# Fitting a helix to a charged patch on a G domain

How does a helix grip a surface where arginines sit beside hydrophobic side chains? Charged groups need partners or water, while nonpolar ones favor burial, and a binder must serve both within a few turns. That is the problem posed by this site on a G domain-containing protein from Betaproteobacteria.

The target sequence: MPKPKIAFVVGHSNWGKSKTLRALTNGDRYKRRLSIQGVEFLIRRMSNDDLPKSFIRFMESVDPSSTTAIIAALCPNFDDEEAATQSVLNQLRSKGYRLFFWVMEHQYRTNKAMSASDISRLRKFGTVKVISGVAEAASRARDFRKFITDTVLA

The starting design, a 64-residue minibinder: QRLTPEERARKRRQMIRLEIDGMYDLLEAAIIAAEKSGGTRENMAEIRRQRENIAAKKRELAGV

Predicted structure:
């Protein structure tokens, strides 16, 4: 049985999570399956800051024995009780999922940066790659795909 | 604060597109549940419902 894994595109609201995922699927915003190196990933596009209840319910119900590879969006809003970031990540780990976080350090077109505290908290749950500098969505998607091939699937 | 009618329409279209994105997440979850349980009558009804909701929302988008 393949080891279950989830790779997260991480950013706060309006940081480019959706645009990165759309570029990953060549502009097809409705595609929910993507094969990378022969592994079929389920893509979950709405994050805990977009549709928190739907996100929480899905992650609570997902079965690592049948859904073994997931790409999802995540907002690291650890202090927002509604988003339930801490409890969702704990639950996914207790299910046996290996967690991988591809983190956009900066919001496009602003001075806002992901806090070192949020990044440190993510490292407690799994592997973190922080991308520096702001790039276009296509470049971000290529970097994320490389993160999948080089790290998540390694 | 003060939006033109064109700006309001753009924001409404953006919101409807986000709703459709969420509906596709729900549809895929329903498909996964059906695959796991062998496609019960309830599973298939939920998939149909989600597809109909998406179609209706796409028609709403087309009218903005």
């Amino acid at each position: 049985m393949p080891k279950p894994k989830i790779a997260f595109v991480v950013g706060h609201s309006n940081w480019g999570k959706s645009k990165t995922l759309r570029a990953l699927t060549n502009g097809d915003r409705y595609k929910r399956r993507l094969s990378i190196q022969g592994v079929e990933f389920l893509i979950r596009r709405m994050s805990n800051d977009d549709l928190p209840k739907s996100f929480i319910r899905f992650m609570e119900s997902v079965d690592p024995s049948s859904t073994t590879a997931i790409i999802a969006a995540l907002c690291p809003n650890f202090d927002d009780e509604e988003a339930a970031t801490q409890s969702v990540l704990n639950q996914l780990r207790s299910k046996g999922y290996r967690l991988f976080f591809w983190v956009m350090e900066h919001q496009y077109r602003t001075n806002k940066a992901m806090s070192a505290s949020d990044i440190s908290r993510l490292r407690k749950f799994g592997t973190v790659k922080v991308i520096s500098g702001v790039a276009e969505a296509a470049s971000r998607a290529r970097d994320f795909r490389k993160f999948i091939t080089d790290t998540v699937l390694a | 604060q003060r939006l033109t009618p064109e700006e309001r329409a753009r924001k409404r279209r953006q919101m409807i597109r986000l709703e459709i994105d969420g509906m596709y997440d729900l549809l895929e979850a329903a498909i996964i549940a059906a695959e796991k349980s062998g496609g019960t009558r309830e599973n298939m009804a939920e998939i149909r419902r989600q597809r109909e909701n998406i179609a209706a929302k796409k028609r709403e988008l087309a009218g903005v």

Every structure and outcome here reflects a prediction model's view of the interface, not a lab measurement. Each variant is built from and compared with the current lead, initially the starting design. All substitutions lie in the binder's first helix.

## R17M and I32L

What happens with methionine at 17 and leucine at 32? The variant ranks lower. Binder Arg17 originally lies against target Arg29, despite their like charges, and Ile32 against target Leu42. In the new, different pose, neither replacement keeps a steady contact. Lost packing may outweigh any relief from repulsion, but the two effects cannot be separated.

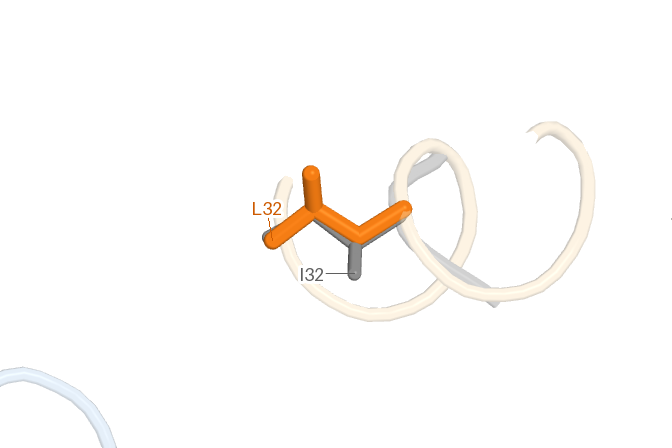
I32L with the old binder laid onto the new pose, old side chain gray and new orange; target residues, blue in close-ups, are too distant to draw here. Dashes in these pictures mark polar contacts in a single prediction; the text follows the consensus of the predictions, so the two can differ.

## I32K

How does lysine fare at 32? It is expected to hurt badly. Where isoleucine rests on target Leu42, lysine leaves the binder without a reliable pose. A positive charge near target Arg33 is a plausible cause.

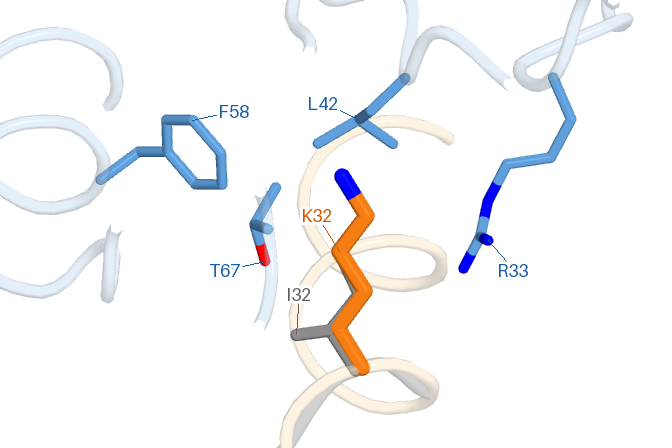
I32K laid onto the earlier pose, with target Arg33, Leu42, Phe58 and Thr67.

## D21M

Can methionine replace binder Asp21? The ranking is essentially unchanged. Aspartate forms a salt bridge with target Arg29 and a backbone hydrogen bond to Arg32. Methionine, in a different pose, meets target Arg57, Phe58 and Ser61, so new packing may offset the lost polar contacts.

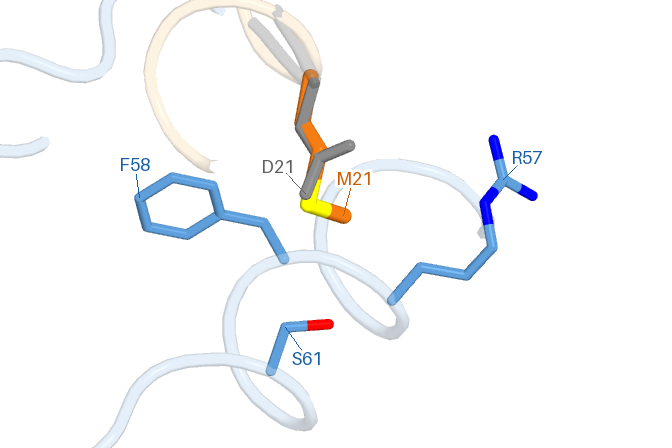
D21M in the new pose, with target Arg57, Phe58 and Ser61.

## D21S

What about serine at the same position? This variant ranks far lower, and the model cannot place it with confidence. Serine lacks aspartate's charge for pairing with target Arg29 and probably offers too little surface to compensate as methionine might.

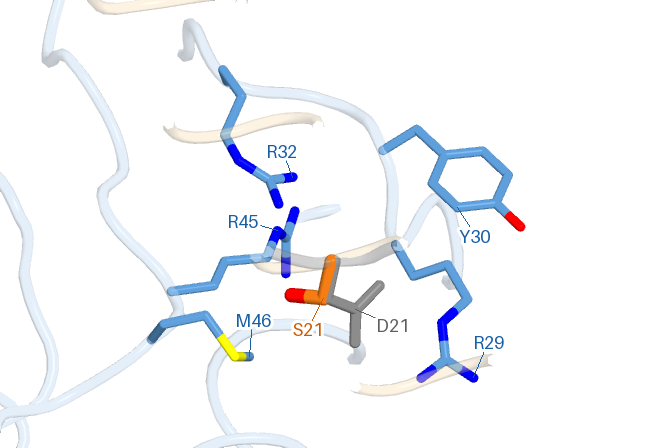
D21S laid onto the earlier pose, near target Arg29, Tyr30 and Arg32.

## K36A

Does trimming binder Lys36 to alanine matter? The predicted effect is neutral. A salt bridge with target Asp63 gives way to contact with Ser66. The pose shifts, trading contacts at target Arg29 and Tyr30 for new ones at Met46, Arg57 and Phe58, apparently an even exchange.

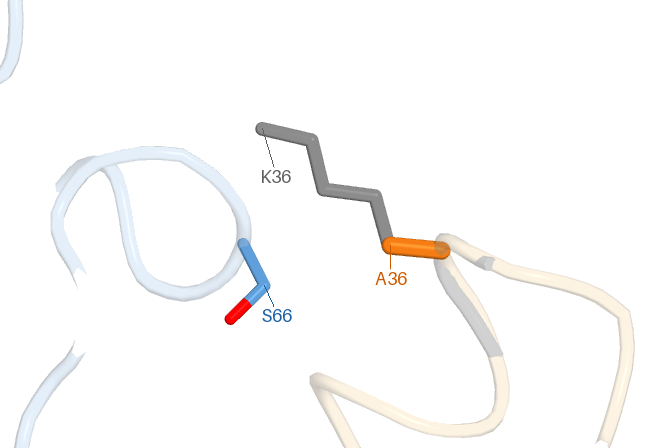
K36A in the new pose, with target Ser66.

## Q14H and I32Q

What do histidine at 14 and glutamine at 32 bring? Together they strongly outperform the starting design in silico, and both are carried forward in the current lead. Position 32 moves from target Leu42 to Arg33, which a neutral polar side chain may suit. Position 14 has no steady contact before or after.

As the pose shifts, binder Asp21 switches its salt bridge from target Arg29 to Arg32, while binder Leu18 and Glu19 reach target Met46 and Leu51. Neither substitution can take the credit alone.

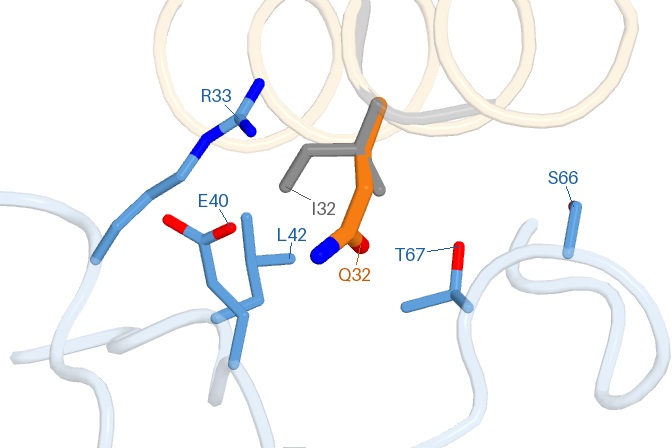
I32Q in the new pose, near target Arg33, Leu42 and Thr67.

## L18I and A29W

How do isoleucine at 18 and tryptophan at 29 fit? The predicted effect is strongly negative, with no dependable pose. In the current lead, Leu18 rests on target Met46, and Ala29 just grazes target Leu42 and Thr67. Tryptophan may be too bulky, or isoleucine's branching may disturb the packing.

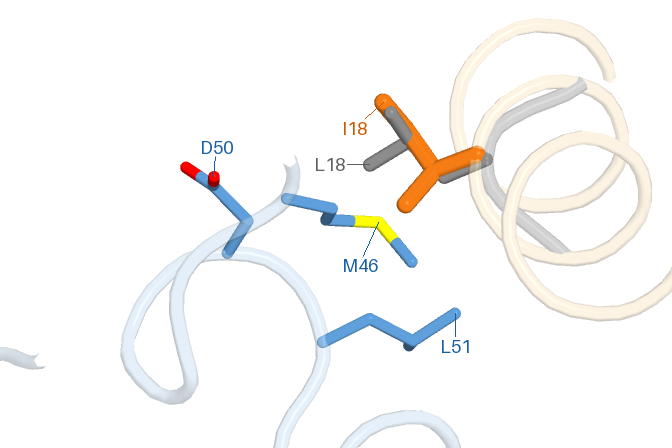
L18I laid onto the earlier pose, with target Met46, Asp50 and Leu51.

## A29M and Q32L

And methionine at 29 with leucine at 32? By the model, this variant is much less likely to bind. Met29 reaches target Phe58, but Leu32 only brushes target Arg33, where glutamine sits closely. The binder shifts back toward target Arg29 and Tyr30, shedding contacts with Leu51 and Arg57. Either substitution could be responsible.

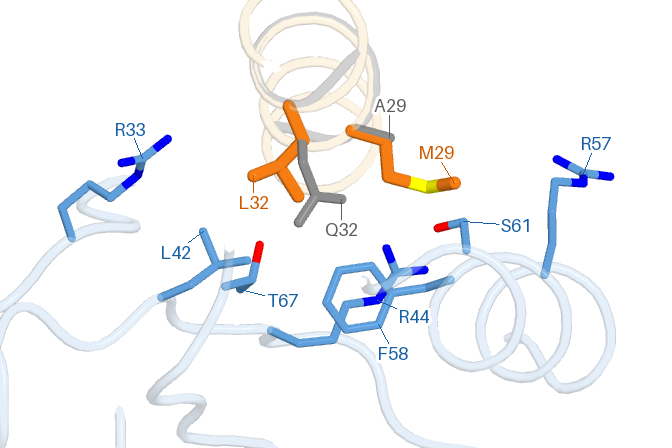
Q32L and A29M in the new pose, near target Arg33, Leu42 and Phe58.

## D21E and A29T

What follows from glutamate at 21 and threonine at 29? The pair ranks far lower, and its placement is uncertain. Glutamate keeps the charge, but its extra length may upset the salt bridge with target Arg32. Threonine, meanwhile, favors helices less than alanine does.

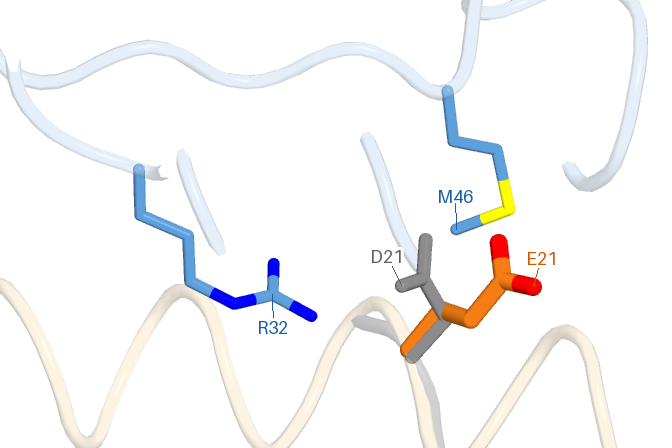
D21E laid onto the earlier pose, with target Arg32 and Met46.

## D21A and L26K

Is there room for alanine at 21 and lysine at 26? They are expected to hurt greatly, and no clear pose emerges. Alanine cannot form the salt bridge with target Arg32. Lysine replaces a leucine lying against target Arg57 and Phe58, possibly adding repulsion.

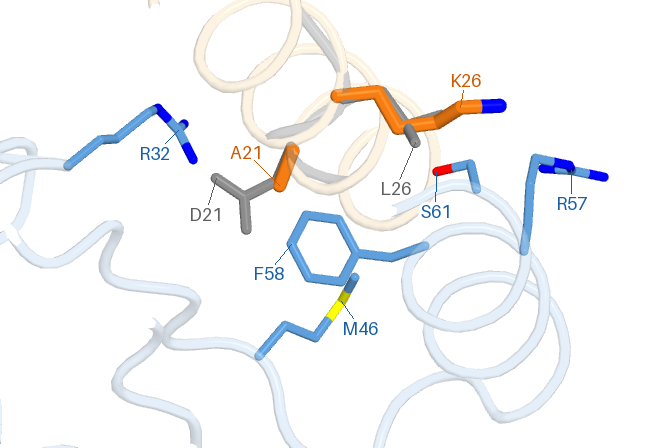
L26K and D21A laid onto the earlier pose, near target Arg32, Arg57 and Phe58.

## E35I

Can isoleucine stand in for binder Glu35? It underperforms severely in silico. Glutamate pairs with target Arg33, which isoleucine cannot do, and the pose becomes unreliable. That salt bridge may help anchor this end of the helix.

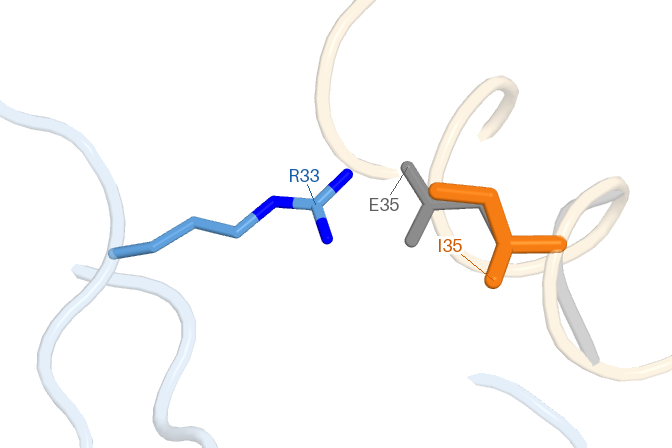
E35I laid onto the earlier pose, with target Arg33.

## A29L

How does leucine fare at 29? The variant ranks higher and becomes the current lead. Where alanine hardly reaches the target, leucine nestles against target Phe58, Ser61, Val62 and Thr67, suggesting that it fills a partly hydrophobic hollow. Binder Gln32 also gains a hydrogen bond to target Thr67, although binder Glu19 and Lys36 lose some contacts.

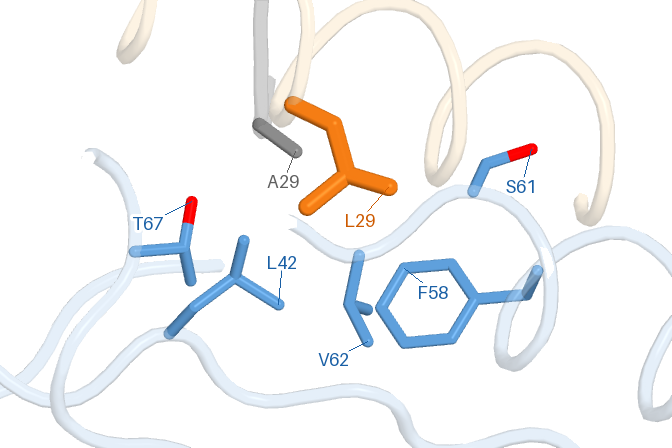
A29L with target Leu42, Phe58, Ser61, Val62 and Thr67.

## G22H and K36Q

What about histidine at 22 and glutamine at 36? The predicted effect is large and negative. Histidine presses against target Met46, Ser54 and Phe58, where glycine makes scant contact, while position 36 stays on target Ser66. Binder Leu26 loses target Arg57, so the added bulk may crowd the interface, though K36Q could contribute.

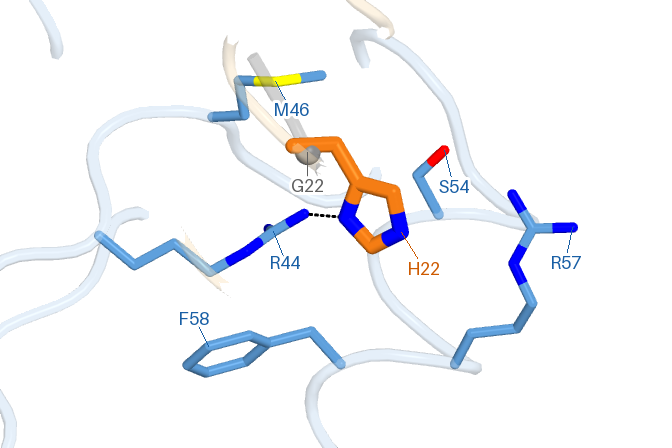
G22H near target Met46, Ser54 and Phe58.

## Q32T

Does threonine at 32 make a difference? The ranking holds steady. Glutamine lies against target Arg33 and hydrogen-bonds to Thr67. Threonine swaps those roles, which may explain the tie.

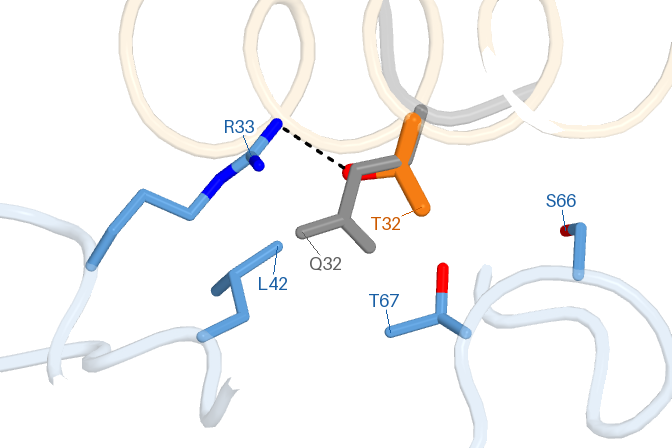
Q32T with target Arg33, Leu42, Ser66 and Thr67.

## Q32I and K36R

What if isoleucine returns to 32, with arginine at 36? The variant ranks about level. Isoleucine loses the hydrogen bond but contacts target Arg33, Leu42 and Thr67, while arginine adds a hydrogen bond to the backbone of target Ser66. Glutamine thus appears dispensable in this setting.

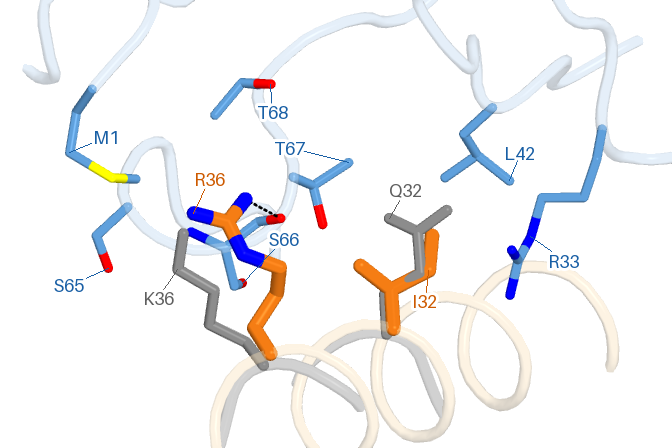
Q32I and K36R near target Arg33, Leu42, Ser66 and Thr67.

## L26Y

Can tyrosine take over from binder Leu26? The model finds binding much less likely. Leucine sits on target Arg57 and Phe58, whereas tyrosine, in a different pose, meets target Arg29, Tyr30, Arg45 and Met46. The larger ring may fit poorly in leucine's place.

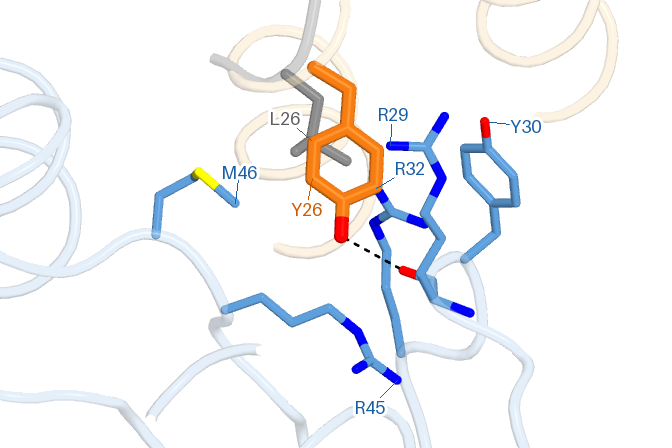
L26Y in the new pose, near target Arg29, Tyr30, Arg45 and Met46.

## Q32D

What does aspartate do at 32? The predicted effect is roughly nil. It keeps the hydrogen bond to target Thr67 and forms a salt bridge with Arg33, but binder Glu35 loses its own bridge to that arginine. The two acids may simply trade places as its partner.

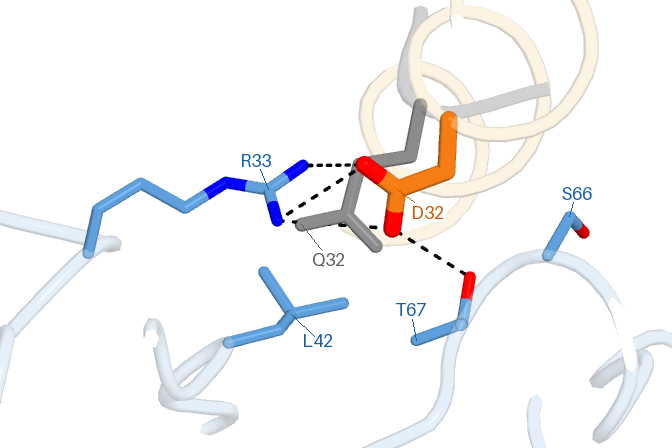
Q32D with target Arg33, Leu42, Ser66 and Thr67.

## L18M and L26Y

How does methionine at 18 combine with tyrosine at 26? The pair ranks far lower. In a shifted pose, Met18 keeps target Met46 but loses Asp50, and Tyr26 keeps target Arg57 but exchanges Phe58 for Ser61. Both tyrosine variants lose this position's contact with Phe58, a possible shared cause.

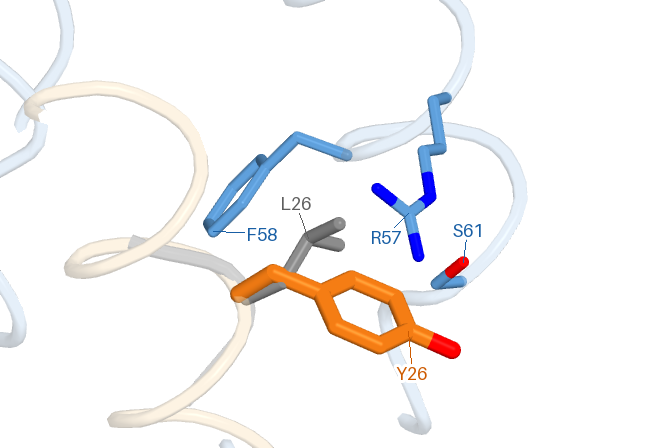
L26Y with target Arg57, Phe58 and Ser61.

## What this target wants from a binder

The best design carries Q14H, A29L and I32Q. It ranks far above the start, and its predicted interface is confident.

Its sequence: QRLTPEERARKRRHMIRLEIDGMYDLLELAIQAAEKSGGTRENMAEIRRQRENIAAKKRELAGV

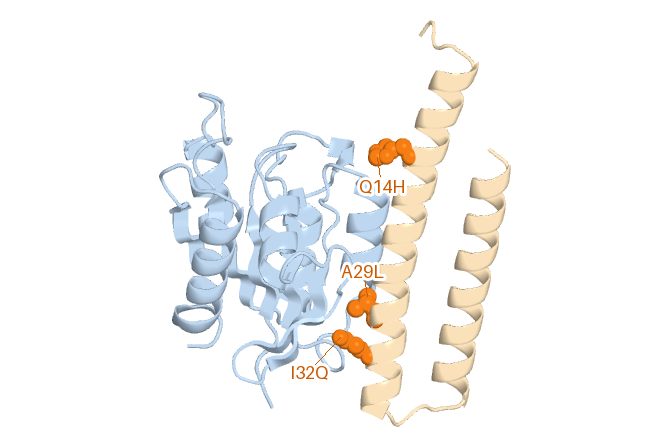
The final complex, target pale blue and binder pale orange, with side chains that differ from the start as orange spheres.

The predictions favor a helix with a row of acids beside a row of leucines. Binder Asp21 pairs with target Arg32, Asp25 with target Arg32 and Arg44, and Glu28 and Glu35 with target Arg33. Binder Leu18 covers target Met46, while Leu26 and Leu29 share target Phe58. Leucine at 29 is the only gain traced to a single substitution.

With that leucine present, binder position 32 accepts glutamine, threonine or aspartate, or isoleucine alongside Arg36. The predictions disfavor lysine at 32, serine at 21, isoleucine at 35 and tyrosine at 26, with weaker evidence against bulk at 22. Overall, they favor acids that reach the arginines and moderately sized hydrophobic side chains on the patch beside them.